# Redesigning a nanobody against a fungal cupin domain

Our target is a cupin type-1 domain-containing protein from the Colletotrichum acutatum species complex.

Target sequence: MASSMEVECYLLSSNPDAPNSPLPVIHYRNVLPEPRNEESVTEFLTRNRWEKRGTWGHIPIRHFHPNSHECYGIFSGYSTLLIGKINEGTGQEISVSTGDVIVLPAGTAHSCLESSEDYRYIGVYPEDTNVHGI

Starting nanobody, numbered sequentially rather than by an antibody scheme: QVQLQESGGGLVQPGGSLRLSCAASGSTSNILVMGWYRQAPGKQREQVATISSNGNTLYADSVKGRFTISRDNAKNTVYLQMNSLKPEDTAVYYCNAFFRASGFFADQSWGQGTQVTVSS

In silico complex, binder last:
């Protein structure tokens, strides 16, 4: 158990319409404790110094958050995320599913390309920004 | 915690080559990304070359085709082969590592830096 195969890191170059980050996108596979629902995943992440910003599903609009890292805790369904691209650049497609956590550095373009109908996740931002990296 | 030790800097003529090494110690199984940044006097530190634990690389545009990052996982060491060096490559080169911390955060460590000077 617990090997480099459970965690994937993606390095994404900047492009003219998305700054992205020299920091990695970090995908943790199947790391959320059971049960996995909105309440329990929210409690787990906020106990670990993240601050809840919302509960969301399929967001196809490509965007980025210039000033904050973002972390998803997926508690339902699955999706294919497009990371690092708005219009230009290669981008990275990342498949996520229930139980996964994915951390997006500030400036990282992201959106959902496709998902199951029941795809839902908790979105959190860092509670304290001074000491923490991604 | 991860500690980093750089070596391999020095003085070299334009067009020359150098190879930097950075050895990691400590909690090395938690390392996600290692690499090199540089800082010239009066300038901000900039990313030069980074490599992830699964082998993905990222280079600054100014060094593509001239610099190559590689790693030896058994030694927890990354190398920066710098070819066709130019005076504008003169800087202190810092090794950097990002590693897993609690709560899905990552922390980073920096080496002490090694001076690279390219001049005729």
């Amino acid at each position: 158990m617990a090997s480099s195969m459970e965690v994937e890191c993606y390095l994404l170059s900047s492009n003219p319409d998305a700054p992205n980050s020299p920091l990695p996108v970090i995908h943790y596979r199947n790391v959320l404790p059971e049960p996995r629902n909105e309440e329990s995943v929210t409690e787990f992440l906020t106990r670990n110094r993240w601050e809840k910003r919302g509960t969301w599903g399929h967001i196809p609009i490509r965007h980025f958050h210039p000033n904050s890292h973002e972390c998803y805790g997926i508690f339902s369904g699955y999706s294919t995320l497009l990371i690092g691209k708005i219009n230009e650049g290669t981008g990275q497609e990342i498949s996520v599913s229930t139980g996964d956590v994915i951390v997006l550095p500030a400036g990282t373009a992201h959106s959902c390309l496709e998902s199951s109908e029941d795809y839902r996740y908790i979105g959190v931002y860092p509670e304290d920004t001074n000491v923490h990296g991604i | 915690q991860v500690q980093l030790q750089e070596s391999g800097g020095g003085l070299v003529q334009p067009g020359g080559s150098l190879r930097l090494s950075c050895a990691a110690s400590g909690s090395t199984s938690n390392i996600l990304v290692m690499g090199w940044y540089r800082q010239a006097p009066g300038k901000q530190r900039e990313q030069v070359a980074t490599i992830s634990s699964n082998g993905n690389t990222l280079y600054a545009d100014s060094v593509k085709g001239r610099f190559t990052i590689s790693r030896d996982n058994a030694k927890n060491t990354v190398y920066l082969q710098m070819n066709s060096l130019k005076p504008e490559d003169t800087a202190v080169y810092y090794c950097n590592a990002f590693f897993r911390a609690s709560g899905f955060f990552a922390d980073q460590s920096w080496g002490q830096g090694t001076q690279v000077t390219v001049s005729s």

Nothing here is measured: every structure and every effect on binding is a prediction.

## 1. Ser52→Asn, Phe104→Arg and Phe105→Gly

We begin with three binder residues. Ser52, in CDR2, grazes target Cys9 and Leu11. In CDR3, Phe104 sits among target Tyr28, Val31, Phe44, Leu45 and Val101, while Phe105 rests on target Arg49, Trp50, Pro126 and His132.

Introducing these mutations sharply decreases predicted affinity. No reliable pose emerges. Putting a charge in a greasy pocket while removing the neighboring ring is probably costly, though we cannot separate the effects.

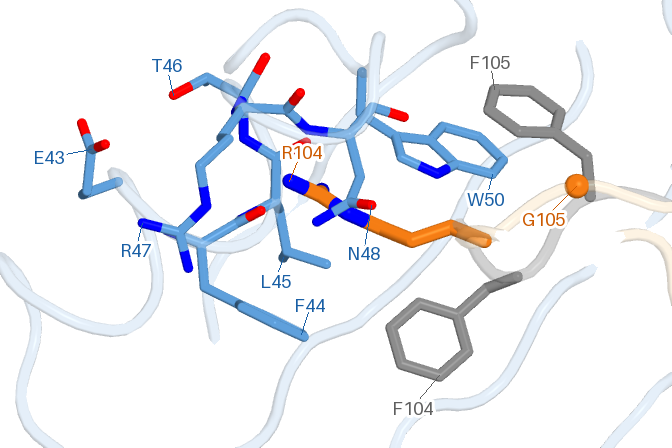
Phe104→Arg and Phe105→Gly, laid onto the parent's pose near target Phe44, Leu45 and Trp50, with old side chains gray, new ones orange and target residues blue. In every panel, a dashed line is a polar contact in that particular model; the text follows the consensus of the predictions, so the two can differ.

## 2. Thr50→Val, Phe105→Leu and Asp107→Pro

Back on the starting design, CDR2's Thr50 brushes target Leu11. In CDR3, Phe105 lies against target Trp50 and its neighbors, and Asp107 has no stable partner.

In terms of predicted binding, this mutant is a long step backward from the parent. Again, the pose is uncertain. Proline may distort the loop, or leucine may cover less surface than the ring.

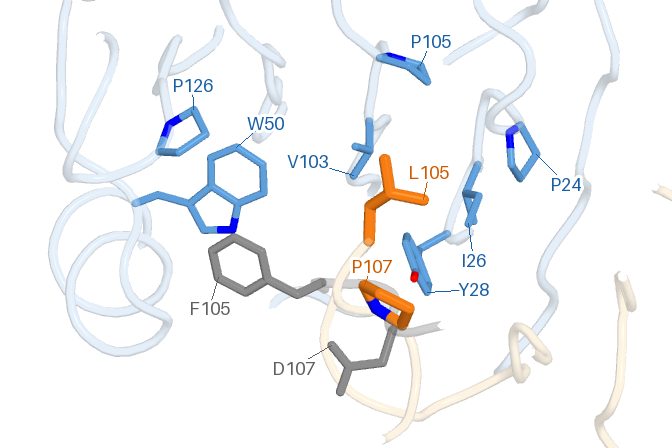
Phe105→Leu and Asp107→Pro near target Ile26, Trp50 and Pro126.

## 3. Asn54→Gln, Leu58→Pro and Phe104→Ala

In CDR2, Asn54 hydrogen-bonds to target Glu8, and Leu58 leans on target Leu11 and Ser13. Phe104 fills its pocket.

With these three mutations, modelled affinity falls steeply, and the binder cannot be placed with confidence. Alanine would leave the pocket largely empty, and proline could disrupt the backbone beside CDR2. Either might suffice.

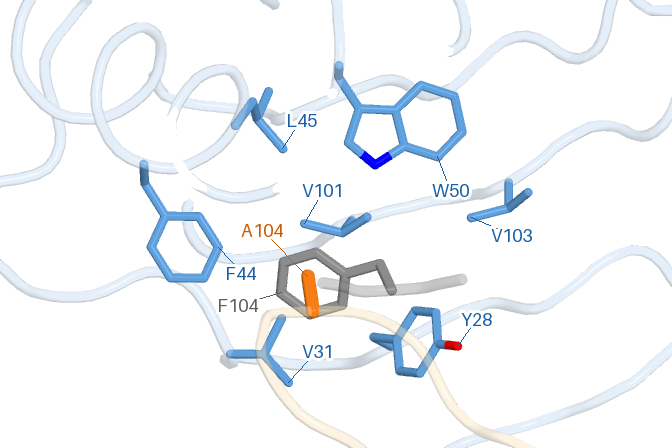
Phe104→Ala among target Tyr28, Val31, Phe44, Leu45 and Val101.

## 4. Thr50→Lys, Asn56→Asp and Leu58→Phe

Now we leave CDR3 alone. All three CDR2 residues touch target Leu11, Thr50 and Asn56 only lightly. Asn56 also grazes target Cys9, and Leu58 reaches target Ser13.

Honestly, this mutant looks like a big step backward in predicted binding. No trustworthy pose appears. Two charges and a bulkier ring may simply not fit around an oily leucine.

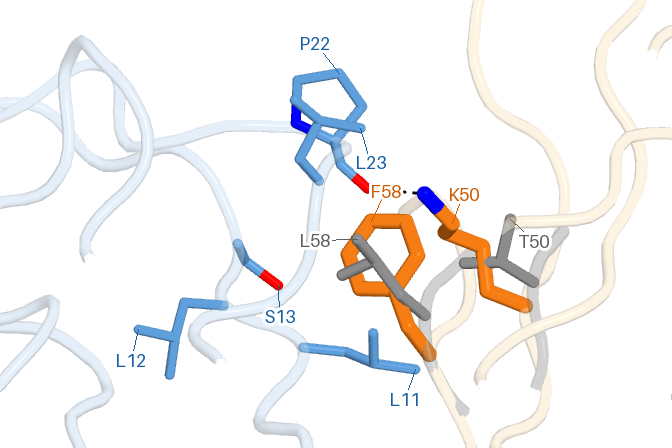
Leu58→Phe and Thr50→Lys near target Leu11, Ser13 and Pro22.

## 5. Arg100→Pro, Ala106→Ser and Gln108→Glu

In CDR3, Arg100 skims target Val7 and Tyr28, Ala106 forms a backbone-to-backbone hydrogen bond with target Ile134, and Gln108 makes no lasting contact.

Together, the mutations are predicted to be favorable for binding, and this mutant becomes the parent. Yet Pro100 only grazes target Tyr28, Ser106 loses the bond and brushes target Ile26, and Glu108 has no steady partner. The contacts don't explain the gain; perhaps proline steadies the loop.

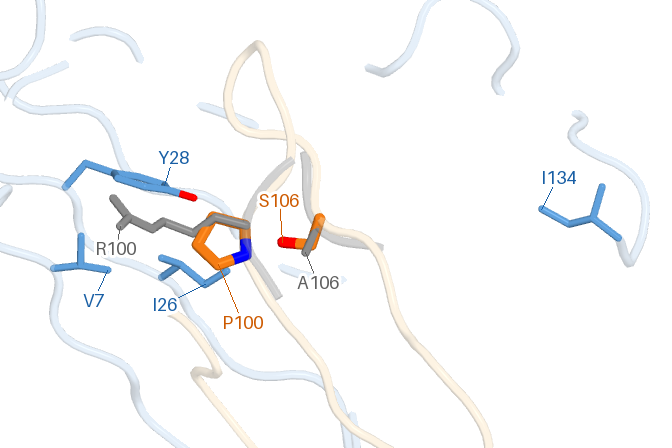
Ala106→Ser and Arg100→Pro near target Ile26, Tyr28 and Ile134.

## 6. Ser102→Pro

Here is a single mutation, at a CDR3 serine with no consistent target contact.

The resulting binder is predicted to be about as tight as the parent, which we keep. Proline finds no partner either, and the loop seems to tolerate its rigidity.

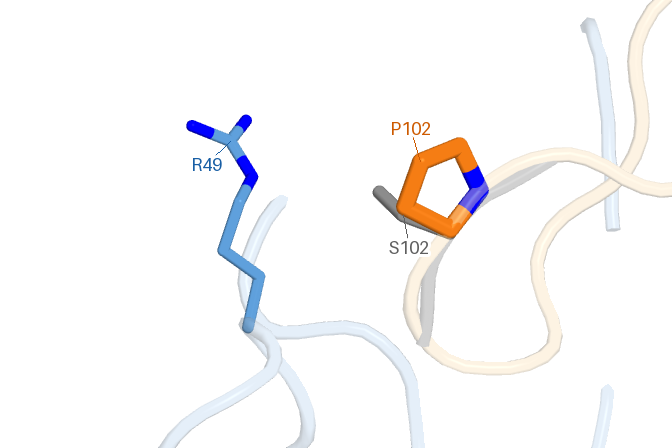
Ser102→Pro near target Arg49.

## 7. Phe105→Arg

In this parent, the binder's Phe105 packs against target Arg49, Trp50 and Pro126.

Introducing Phe105→Arg increases predicted affinity, giving us a new parent. Arginine lies along target Arg49, Trp50 and Ile134 and hydrogen-bonds to the backbones of Arg49 and Ile134. The binder's Phe98 and Ser106 now also pack on target Ile134, with Ser106 restoring the backbone bond. Notice the like charge on target Arg49: apparently, a long side chain that both packs and donates hydrogen bonds outweighs the repulsion.

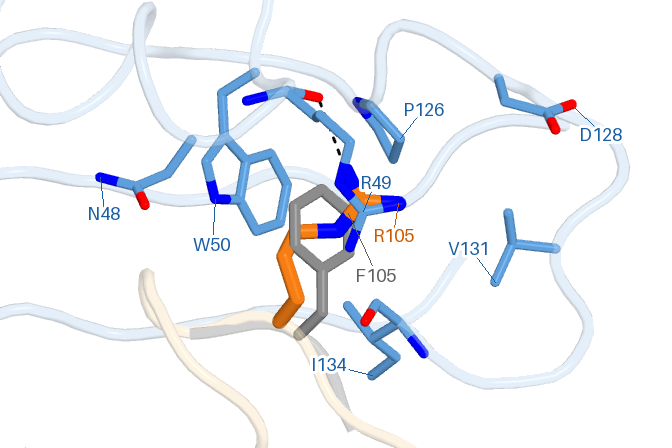
Phe105→Arg beside target Arg49, Trp50 and Ile134.

## 8. Ser102→Tyr, Phe104→Tyr and Ser106→Asn

The binder's Ser102 now brushes target Asn48, Phe104 occupies the pocket, and Ser106 holds target Ile134.

For computed binding, this combination is a major step backward. The pose shifts: Tyr102 takes over much of the pocket, and Tyr104 moves to target His69 and Pro126. Asn106 loses its grip, and the binder's Gly103 no longer bonds to target Trp50. The new ring at 102 may compete for the pocket, pulling the loop out of register.

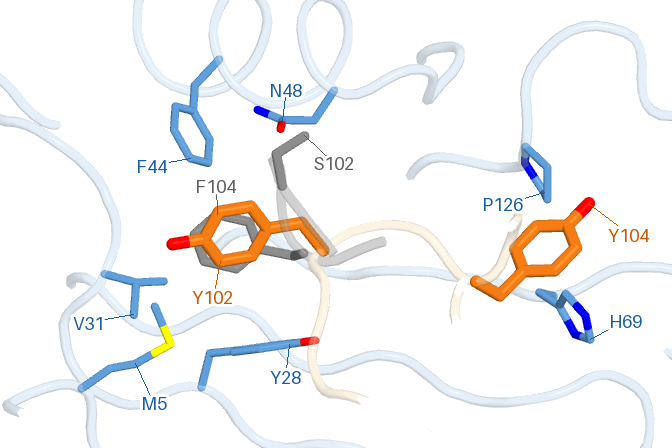
Phe104→Tyr and Ser102→Tyr, with the old binder laid onto the new pose, near target Tyr28, Phe44, His69 and Pro126.

## 9. Leu58→Asn, Pro100→Val and Phe104→Leu

The binder's Leu58 rests on target Leu11, Ser13 and Pro22, Pro100 grazes target Tyr28, and Phe104 touches all five pocket residues.

Once we modify these three, expected affinity falls a long way. Val100 packs on target Tyr28, but Asn58 keeps only a faint touch on target Ser13. Leu104 misses target Leu45, and the bond from Gly103 to target Trp50 disappears. Weaker packing at both patches is a plausible cause.

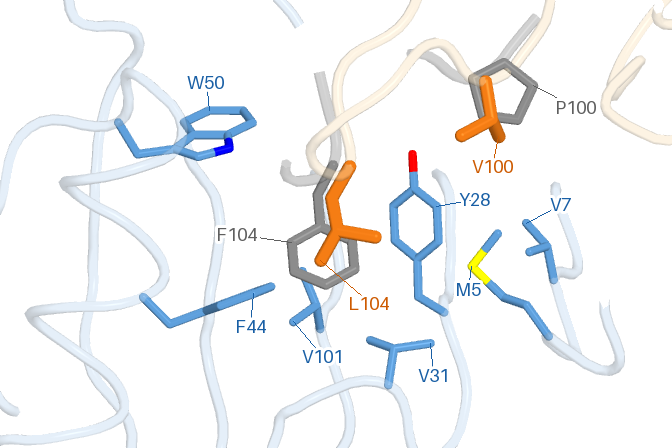
Phe104→Leu and Pro100→Val near target Tyr28, Val31 and Phe44.

## 10. Phe104→Val, Arg105→Asp and Ser106→Ile

These consecutive binder residues engage the pocket, target Arg49 and Trp50, and target Ile134, respectively.

Frankly, the mutant looks much worse in predicted binding. Val104 falls short of target Leu45, Asp105 bonds to target Tyr28 and His132 instead, and Ile106 turns to target Ile26. Gly103 again loses its bond to target Trp50. The new contacts apparently cannot replace the old network.

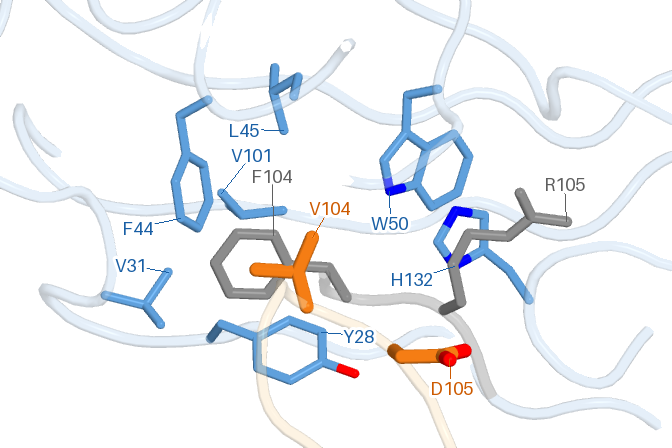
Phe104→Val and Arg105→Asp near target Tyr28, Phe44, Trp50 and His132.

## 11. Asn54→Leu, Arg105→Tyr and Glu108→Phe

In this parent, Asn54 only grazes target Cys9, Arg105 bonds to the backbones of target Arg49 and Ile134, and Glu108 rests on target His132.

The set is roughly neutral for predicted binding, so the parent stays. Leu54 makes no steady contact, and Phe108 finds target Leu23. Tyr105 packs on target Arg49, Trp50, Pro126 and Val131 and bonds to the backbones of Arg49 and Glu127. Like arginine, it combines reach with a hydrogen-bond donor, which may be what this site rewards.

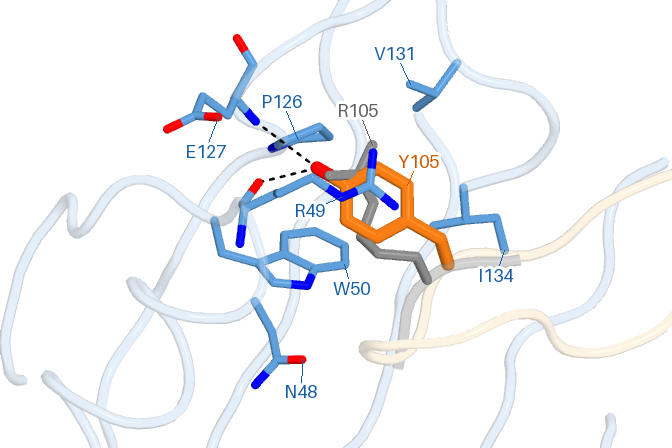
Arg105→Tyr near target Arg49, Trp50, Pro126 and Glu127.

## 12. Ser52→Ala, Ala101→Leu and Ser102→Pro

The binder's Ser52 packs on target Leu11. In CDR3, Ala101 has no regular partner and Ser102 brushes target Asn48.

The resulting binder is predicted to be tighter, and it becomes the parent. Ala52 and Pro102 keep the old contacts, while Leu101 grazes target Arg49. Elsewhere, framework Tyr37 gains target Pro22 and Arg105 gains target Pro126, though Ser106 packs less on target Ile134. Losing a hydroxyl beside leucine may help, but we can't credit one mutation; Ser102→Pro alone was neutral in an earlier parent.

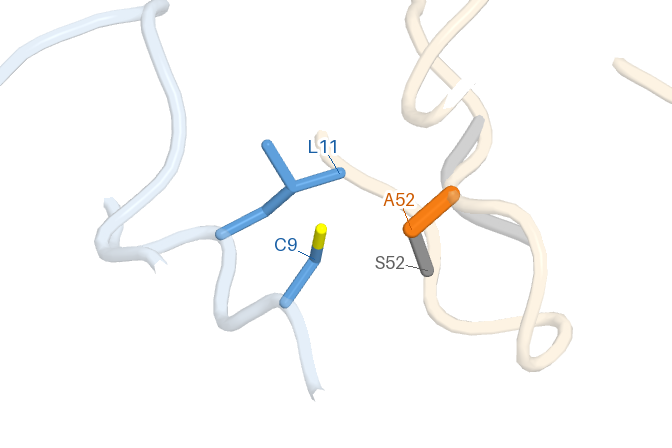
Ser52→Ala beside target Cys9 and Leu11.

## 13. Phe104→Tyr

This time, the only change is a hydroxyl added to the binder's ring in the pocket around target Phe44.

Introducing it leaves predicted affinity essentially unchanged, and we retain phenylalanine. Tyrosine stays in the pocket, trading contact with target Leu45 for a hydrogen bond to the backbone of target Val31, while Ser106 loses one bond to target Ile134. So tyrosine alone probably doesn't explain mutant 8.

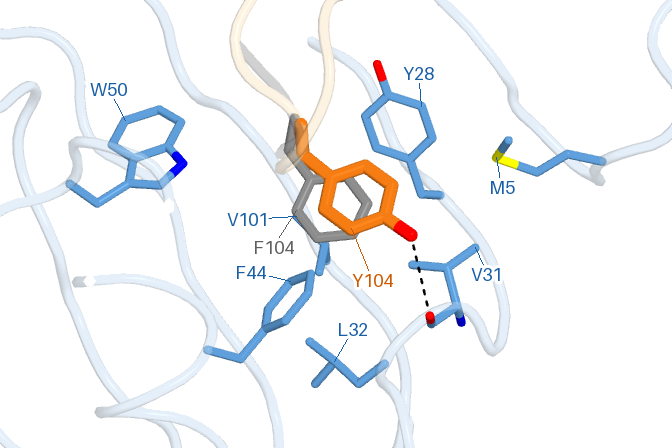
Phe104→Tyr among target Tyr28, Val31, Phe44 and Val101.

## 14. Thr50→Asp

We return to the binder's Thr50, which lightly touches target Leu11.

In modelled binding, Thr50→Asp is a step backward. Aspartate grazes target Leu11 and Pro22, neither of which can pair with its charge, a likely penalty. Farther away, Phe98 loses target Ile134, and Arg105 stops packing on target Arg49 and Pro126.

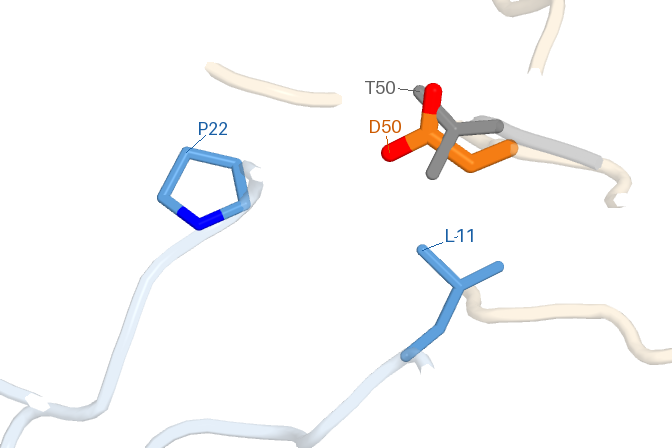
Thr50→Asp beside target Leu11 and Pro22.

## 15. Leu58→Arg, Phe98→Ile and Gly103→Trp

The binder's Leu58 covers target Leu11 and Ser13. In CDR3, Phe98 spans target Leu23, Pro24, Ile26 and Ile134, and Gly103's backbone bonds to target Trp50.

With these mutations, predicted affinity falls, so the parent stands. Arg58 hydrogen-bonds to target Leu12, Ser14 and Ser21, and Trp103 keeps the backbone bond while packing on target Phe44 and Asn48. But Ile98 only skims target Leu23 and Pro24, and Tyr37 loses target Pro22. The lost hydrophobic packing may outweigh the additions.

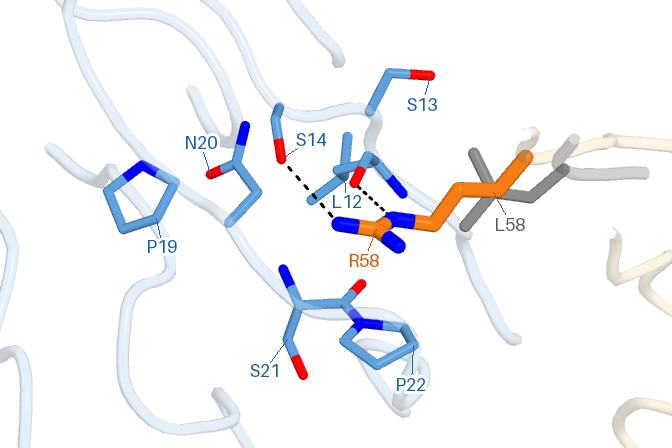
Leu58→Arg near target Leu12, Ser14, Ser21 and Pro22.

## What this target wants

Our best design is mutant 12, predicted to bind far better than the start, with a confidently modelled interface. It carries Ser52→Ala, Arg100→Pro, Ala101→Leu, Ser102→Pro, Phe105→Arg, Ala106→Ser and Gln108→Glu.

Final sequence: QVQLQESGGGLVQPGGSLRLSCAASGSTSNILVMGWYRQAPGKQREQVATIASNGNTLYADSVKGRFTISRDNAKNTVYLQMNSLKPEDTAVYYCNAFFPLPGFRSDESWGQGTQVTVSS

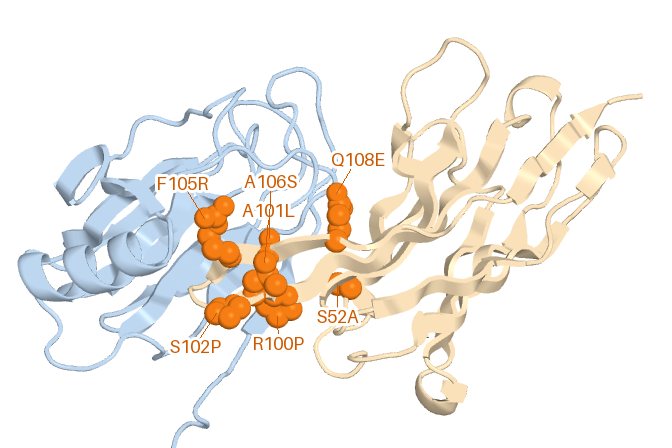
The final complex, with the target pale blue, the binder pale orange and side chains that differ from the start as orange spheres.

The predictions favor an aromatic ring at binder position 104, either phenylalanine or tyrosine, in the pocket lined by target Tyr28, Val31, Phe44, Leu45 and Val101. At 105, they favor a long hydrogen-bond donor. Arginine is the best supported, and in the final model it also forms a salt bridge with target Asp128. On either side, the better designs keep backbone bonds from binder position 103 to target Trp50 and from Ser106 to target Ile134.

They also favor nonpolar cover for target Cys9, Leu11 and the stretch from Pro22 to Ile26, supplied chiefly by the binder's Leu32, Val33, Tyr37, Ala52, Leu58 and Phe98.

What should we avoid? The predictions disfavor aspartate at binder position 50. Less certainly, since these changes came in combinations, they argue against shrinking or charging Phe104, shortening residue 105, placing a competing ring at 102, and replacing Leu58 or Phe98.